Engineer: An arginine on one of the target's helices lies within reach of all three helices of the binder. The target is a methylated-DNA-[protein]-cysteine S-methyltransferase DNA binding domain-containing protein from the Patescibacteria group, and the binder is a 79-residue minibinder.

Target sequence: MSFFEDVYRVVKEIPQGEIMTYGQVARAIGTRDARRVGQALHANKDRNVPCHRVVFADGSLAPGYAFGGLEEQKKRLVAEGVKFEREKVDLVNSSFVFGESG

Starting binder: DEEDSVENDNPEGARLWMMMFTAFLSKYEAQGVTFTEKHYDQIARITEKYAREIMRTGEVEGTLAKHEAEALEVVKEAQ

In silico complex, binder last:
Amino acid sequence: MSFFEDVYRVVKEIPQGEIMTYGQVARAIGTRDARRVGQALHANKDRNVPCHRVVFADGSLAPGYAFGGLEEQKKRLVAEGVKFEREKVDLVNSSFVFGESG
Amino acid sequence: DEEDSVENDNPEGARLWMMMFTAFLSKYEAQGVTFTEKHYDQIARITEKYAREIMRTGEVEGTLAKHEAEALEVVKEAQ
Repeated sequence: MSFFEDVYRVVKEIPQGEIMTYGQVARAIGTRDARRVGQALHANKDRNVPCHRVVFADGSLAPGYAFGGLEEQKKRLVAEGVKFEREKVDLVNSSFVFGESG
Repeated sequence: DEEDSVENDNPEGARLWMMMFTAFLSKYEAQGVTFTEKHYDQIARITEKYAREIMRTGEVEGTLAKHEAEALEVVKEAQ
């Protein structure tokens, strides 16, 4: 199974109203390569993978979000109830912990 | 073990890398170029080099030009 498919599997589990960072997704797959997570999300064509729920470690958004850019990513997160402090996601109250259901 | 190139303490560098990476790929994908995962890896490594250079020197325009010139080698291989 490819690295990209592993990324999509992890990201699909992020619930509405929650987020993960690129580094958290990488660690959930067993790597520290957060940039490669970004590659996978750039390549994603499947609207069912909630790529908008992946943000940077400081809560900032992806400048190249594939489905409409940074403004669309923010719009979707706000609509899902994710809280922002100015332009950054409130990571303390919004972060998803992958693997807790297992 | 040298793969821990991403640091949680450097989000500005990560955003710059992502912006450079996605802007380059989107430009050529819009022209019909299809990149494989290996090409993505190659472009990602080139982008990391020049994003780090920008973070170190503050020199943006010249470094972006170097980034595009070097990454175009991968585009040629993908065609």

Analyst: That is the target's Arg35. The binder's helix 2 runs past it, reaching from the target's Asp58 and Phe56 to His42, while helix 3 meets the target's Phe4, Arg36 and Gln39. Every structure, gain, loss and neutral result here is computed, not measured. Each mutant is compared with the parent, the best design so far.

Engineer: The binder's Glu37, in helix 3, rests against the target's Phe4 and forms a salt bridge with Arg36. What does Glu37Tyr do?

Analyst: It is expected to hurt, so the parent stays. The mutant cannot be placed reliably on the target, leaving the tyrosine's contacts unknown. Losing the negative charge that pairs with Arg36 is a plausible cause.

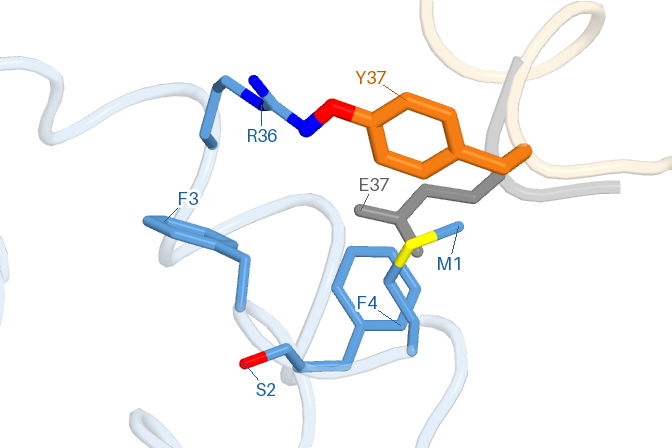
Glu37Tyr, with the old side chain in gray, the new one in orange, and target residues including Phe4 and Arg36 in blue. Dashes in these pictures mark polar contacts in a single prediction; the text follows the consensus of the predictions, so the two can differ.

Engineer: In the binder, Ala14 of helix 2 touches the target's Phe56, and Glu48 of helix 3 lies against Arg35. How does Ala14Leu/Glu48Ser fare?

Analyst: The calculation favors it, and it becomes the parent. Leu14 reaches the target's Tyr22, Ala34 and Arg35 as well as Phe56, and Ser48 hydrogen-bonds to Arg35. The binder shifts, its Glu7 and Asp9 forming salt bridges with the target's Arg35 and Arg32, respectively, while its Glu37 leaves Phe4. Leucine probably fills a hydrophobic space that alanine leaves open, but the mutations arrive together, so neither can take the credit alone.

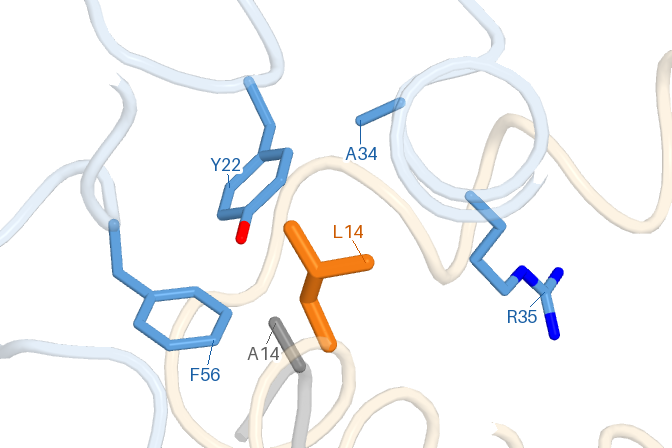
Ala14Leu beside the target's Tyr22, Ala34, Arg35 and Phe56.

Engineer: Glu3, in the binder's opening loop, only grazes the target's Arg35. What about Glu3Asp?

Analyst: The score is essentially unchanged, and Glu3 stays. The aspartate finds no lasting partner, and the binder's Asp9 loses its salt bridge. Such a peripheral side chain probably contributes little at either length.

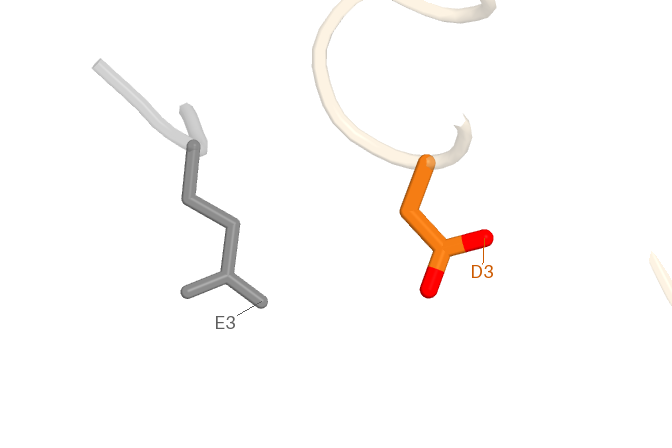
Glu3Asp, with the old binder superimposed on the new pose and no target residue near enough to draw.

Engineer: The binder's Arg15, in helix 2, lies against the target's Phe56 and Pro63, pairs with Asp58 and hydrogen-bonds to Ser60. What happens with Arg15Leu?

Analyst: It is predicted to destabilize the complex and is dropped. Leucine keeps the Phe56 and Pro63 contacts but cannot make the polar ones, and the salt bridges from the binder's Glu7 and Asp9 also go. This target loop seems to suit both parts of arginine, the hydrocarbon stem and the charged tip.

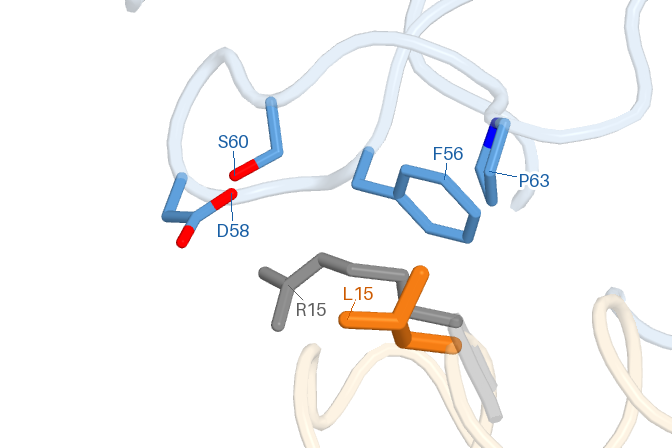
Arg15Leu with the target's Phe56, Asp58, Ser60 and Pro63.

Engineer: The binder's Leu14 sits among the target's Tyr22, Ala34, Arg35 and Phe56. How does Leu14Trp compare?

Analyst: It is inferior by the score, so leucine remains. Tryptophan touches the same residues, but the binder's Pro11 loses contact with the target's Asp58, and Asp9 loses its salt bridge. Helix 3 gains some packing, yet the large double ring may be too bulky to let its neighbors settle.

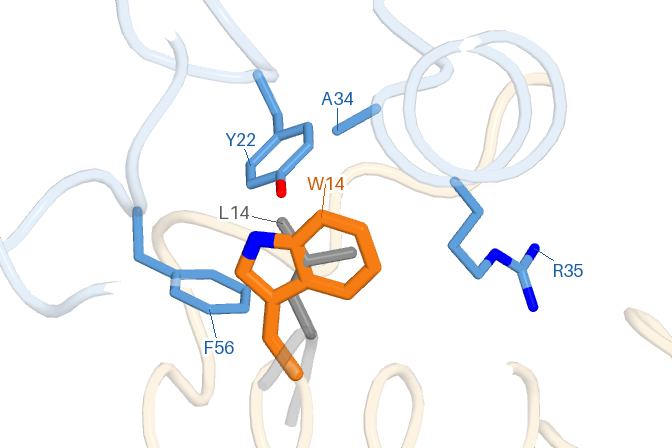
Leu14Trp among the target's Tyr22, Ala34, Arg35 and Phe56.

Engineer: Asn8, in the binder's helix 1, leans on the target's Arg35. What comes of Asn8Leu?

Analyst: The calculation has no real preference, and Asn8 is retained. Leucine also leans on Arg35, while the binder's Glu7 and Asp9 lose their salt bridges. A more hydrophobic side chain apparently brings no net benefit here.

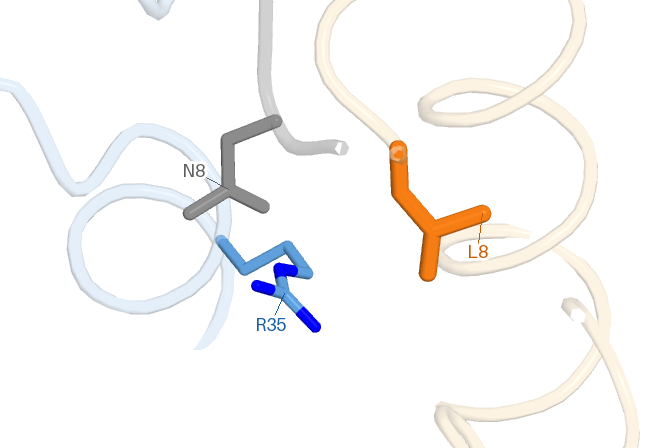
Asn8Leu near the target's Arg35, with the old binder overlaid on the new pose.

Engineer: Early in helix 2, the binder's Pro11 contacts the target's Ala57 and Asp58. And Pro11Ser?

Analyst: It is expected neither to help nor to hurt, so the parent stands. Serine stays against Asp58 and hydrogen-bonds to its backbone, but the Ala57 contact goes, as do the salt bridges from the binder's Glu7 and Asp9. The gains and losses may simply cancel.

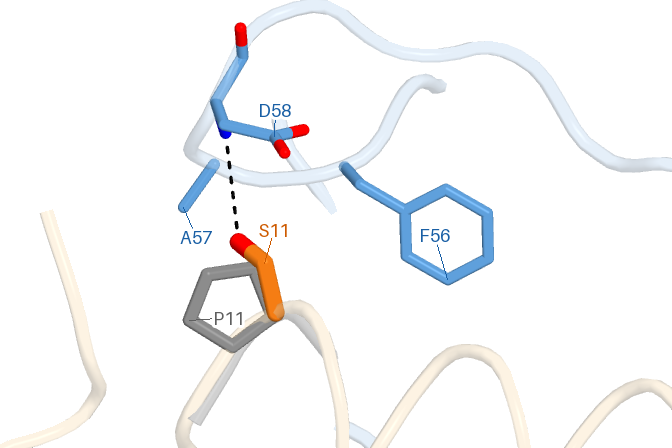
Pro11Ser alongside the target's Phe56, Ala57 and Asp58.

Engineer: The binder's Ala44, in helix 3, sits against the target's Gln39. What is the effect of Ala44Gly?

Analyst: This mutation is predicted to stabilize the complex and is carried forward. Glycine hardly reaches Gln39, but the binder's Trp17 now contacts that residue and its Asp41 hydrogen-bonds to it. Its Glu37 also regains the target's Phe4. Glycine usually costs a helix some stability, so the likely compensation is that removing the methyl group lets the neighbors approach more closely.

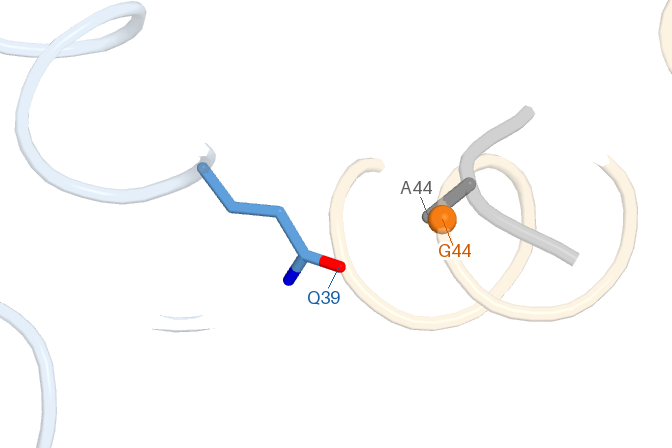
Ala44Gly opposite the target's Gln39.

Engineer: A turn away, the binder's Tyr40 touches the target's Phe4, His42 and Ala43. Where does Tyr40His land?

Analyst: It is disfavored by the calculation, and tyrosine stays. Histidine keeps Phe4 and Ala43 and makes a backbone hydrogen bond to the target's Gln39, but no longer reaches His42. The binder's Phe21 and Glu29 lose their packing against His42 too, suggesting that the larger ring supports this whole patch.

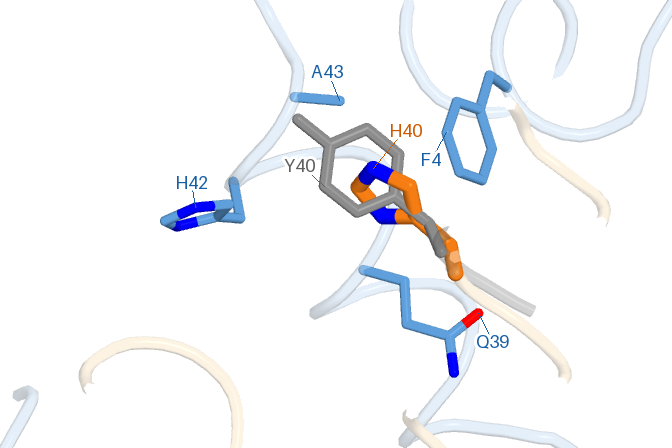
Tyr40His with the target's Phe4, Gln39, His42 and Ala43.

Engineer: Gly13, in the binder's helix 2, has no consistent contact with the target. What does Gly13Gln change?

Analyst: By the score, very little, and it is not adopted. Glutamine just brushes the target's Arg35, so the position seems to have room for a side chain but little for it to grip.

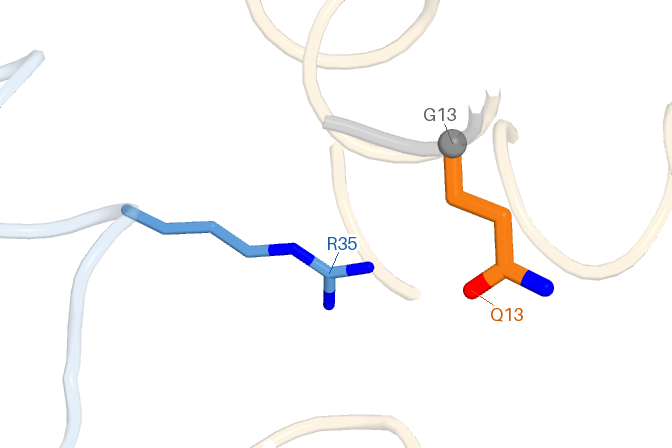
Gly13Gln near the target's Arg35.

Engineer: In the current parent, Glu7 of helix 1 makes only glancing contact with the target's Arg35. How about Glu7Leu?

Analyst: That mutant is superior by the score and becomes the parent. Leucine settles against Arg35, and the binder's neighboring Asn8 now touches the target's Asp33 and hydrogen-bonds to the backbone of Ala34 and Arg35. An acid looks like arginine's natural partner, but arginine also offers a hydrocarbon stem, and packing there may position helix 1 for those hydrogen bonds.

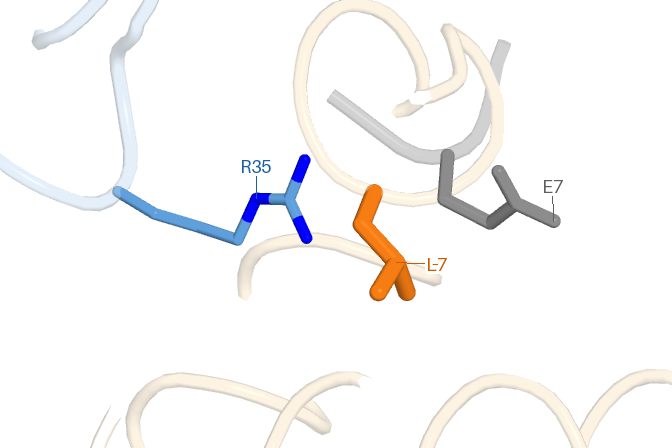
Glu7Leu beside the target's Arg35.

Engineer: The binder's Leu14 still meets the target's Tyr22, Ala34, Arg35 and Phe56. What is predicted for Leu14Phe?

Analyst: No appreciable change in stability, so leucine is kept. Phenylalanine has the same partners. The binder's Asn8 loses its bonds to the target backbone, while its Asp41 gains one to Gln39. Taken with the tryptophan result, this suggests room for a single ring but no reward for extra bulk.

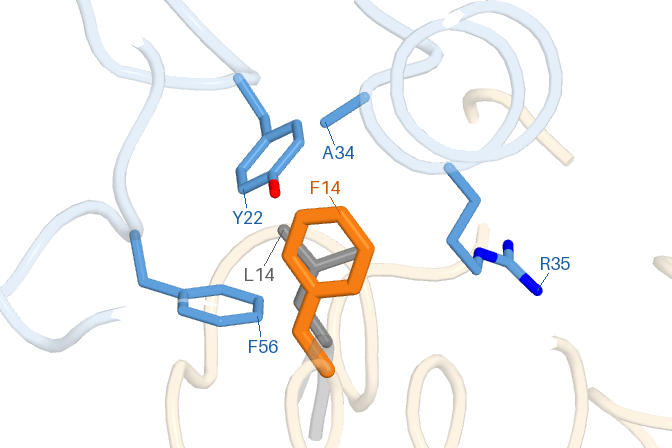
Leu14Phe amid the target's Tyr22, Ala34, Arg35 and Phe56.

Engineer: Late in helix 2, the binder's Glu29 hydrogen-bonds to the target's His42. What follows from Glu29Ser?

Analyst: The mutation is expected to hurt and is left behind. Serine has no dependable contact with the target, most likely because it is too short to reach the histidine.

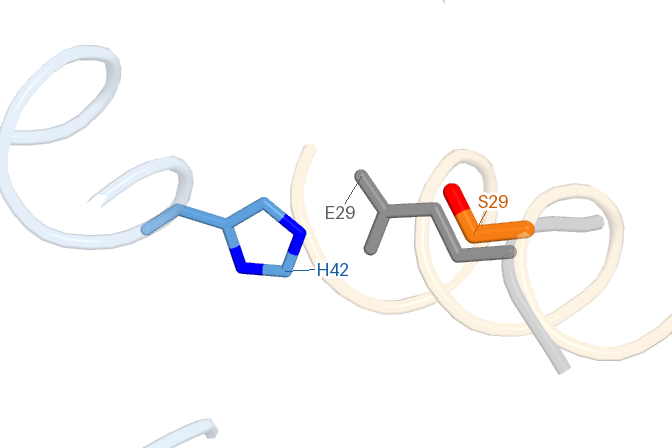
Glu29Ser and the target's His42.

Engineer: The binder's Leu7 rests on the target's Arg35. How does Leu7Gln do?

Analyst: The calculation disfavors it, so Leu7 stays. Glutamine only skims Arg35, and the binder's Asn8 loses its bonds to the target backbone, although its Asp9 picks up the target's Gly23. With glutamate and glutamine both trailing leucine, hydrophobic packing seems to matter here more than simply removing a charge.

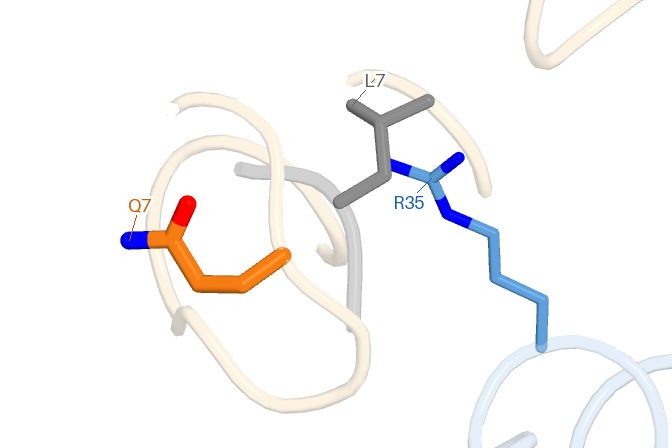
Leu7Gln next to the target's Arg35.

Engineer: Trp17, in the binder's helix 2, lies across the target's Arg35 and Gln39. What about Trp17Asp?

Analyst: It is roughly level with the parent by the score and is not carried forward. Aspartate scarcely meets Arg35, and the binder's Glu37 loses its salt bridge to the target's Arg36, with some packing rearranged elsewhere. The contacts do not explain why losing so large a ring costs so little.

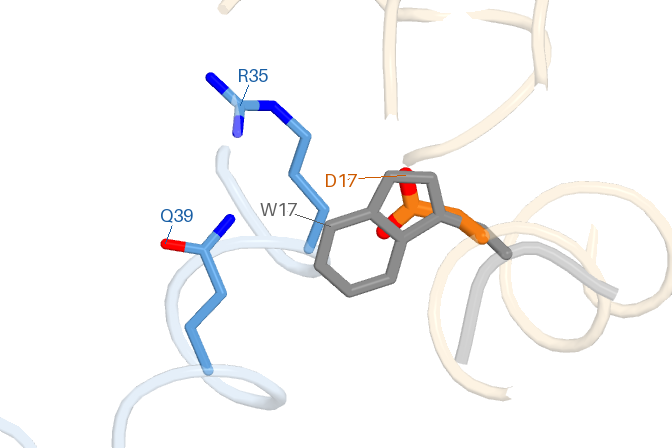
Trp17Asp with the target's Arg35 and Gln39.

Engineer: The binder's Leu25, also in helix 2, contacts the target's His42. What does Leu25Ala do?

Analyst: It is expected to help, and the mutant becomes the parent. Alanine still touches His42, and the binder's Glu29 now packs there too. The target's Gln39 gains a hydrogen bond from the binder's Asp41 and loses contact with Tyr40. The smaller side chain may let His42 sit more comfortably against the helix.

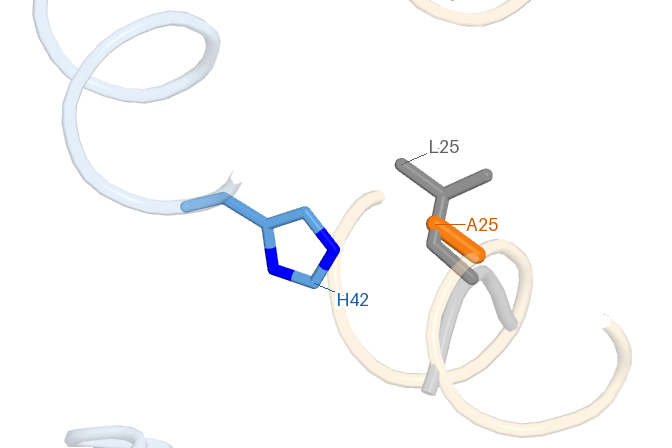
Leu25Ala facing the target's His42.

Engineer: Which design comes out best overall?

Analyst: The one carrying Glu7Leu/Ala14Leu/Leu25Ala/Ala44Gly/Glu48Ser. It is far superior to the start by the score, and its interface is predicted with confidence.

Final binder: DEEDSVLNDNPEGLRLWMMMFTAFASKYEAQGVTFTEKHYDQIGRITSKYAREIMRTGEVEGTLAKHEAEALEVVKEAQ

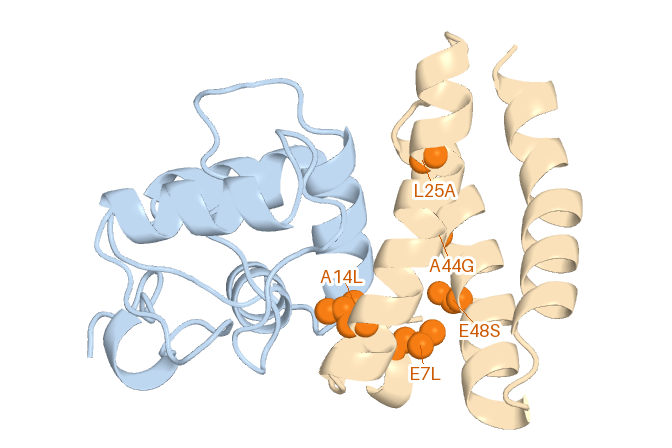
The whole final complex, with the target in pale blue, the binder in pale orange and the side chains that differ from the start as orange spheres.

Engineer: So what does this target want from a binder?

Analyst: Around the target's Arg35, the predictions favor leucine at binder position 7, with Asn8 beside it bonding to the target backbone. At binder position 14, leucine or phenylalanine suits the patch by Tyr22 and Phe56, though leucine's advantage over alanine is seen only together with Ser48.

They also favor keeping the binder's Arg15 for the target's Asp58 and Ser60, Glu29 for His42, Tyr40 for Phe4 and His42, and probably Glu37 for Arg36. Small residues do better at binder positions 25 and 44, with alanine facing His42 and glycine facing Gln39. The substitutions at binder positions 3, 8, 11, 13 and 17 make little difference, so a modelled contact need not be an essential one.

The predictions argue against tryptophan at position 14, glutamate or glutamine at 7, histidine at 40, and replacements that strip the charged tips from 15, 29 or 37.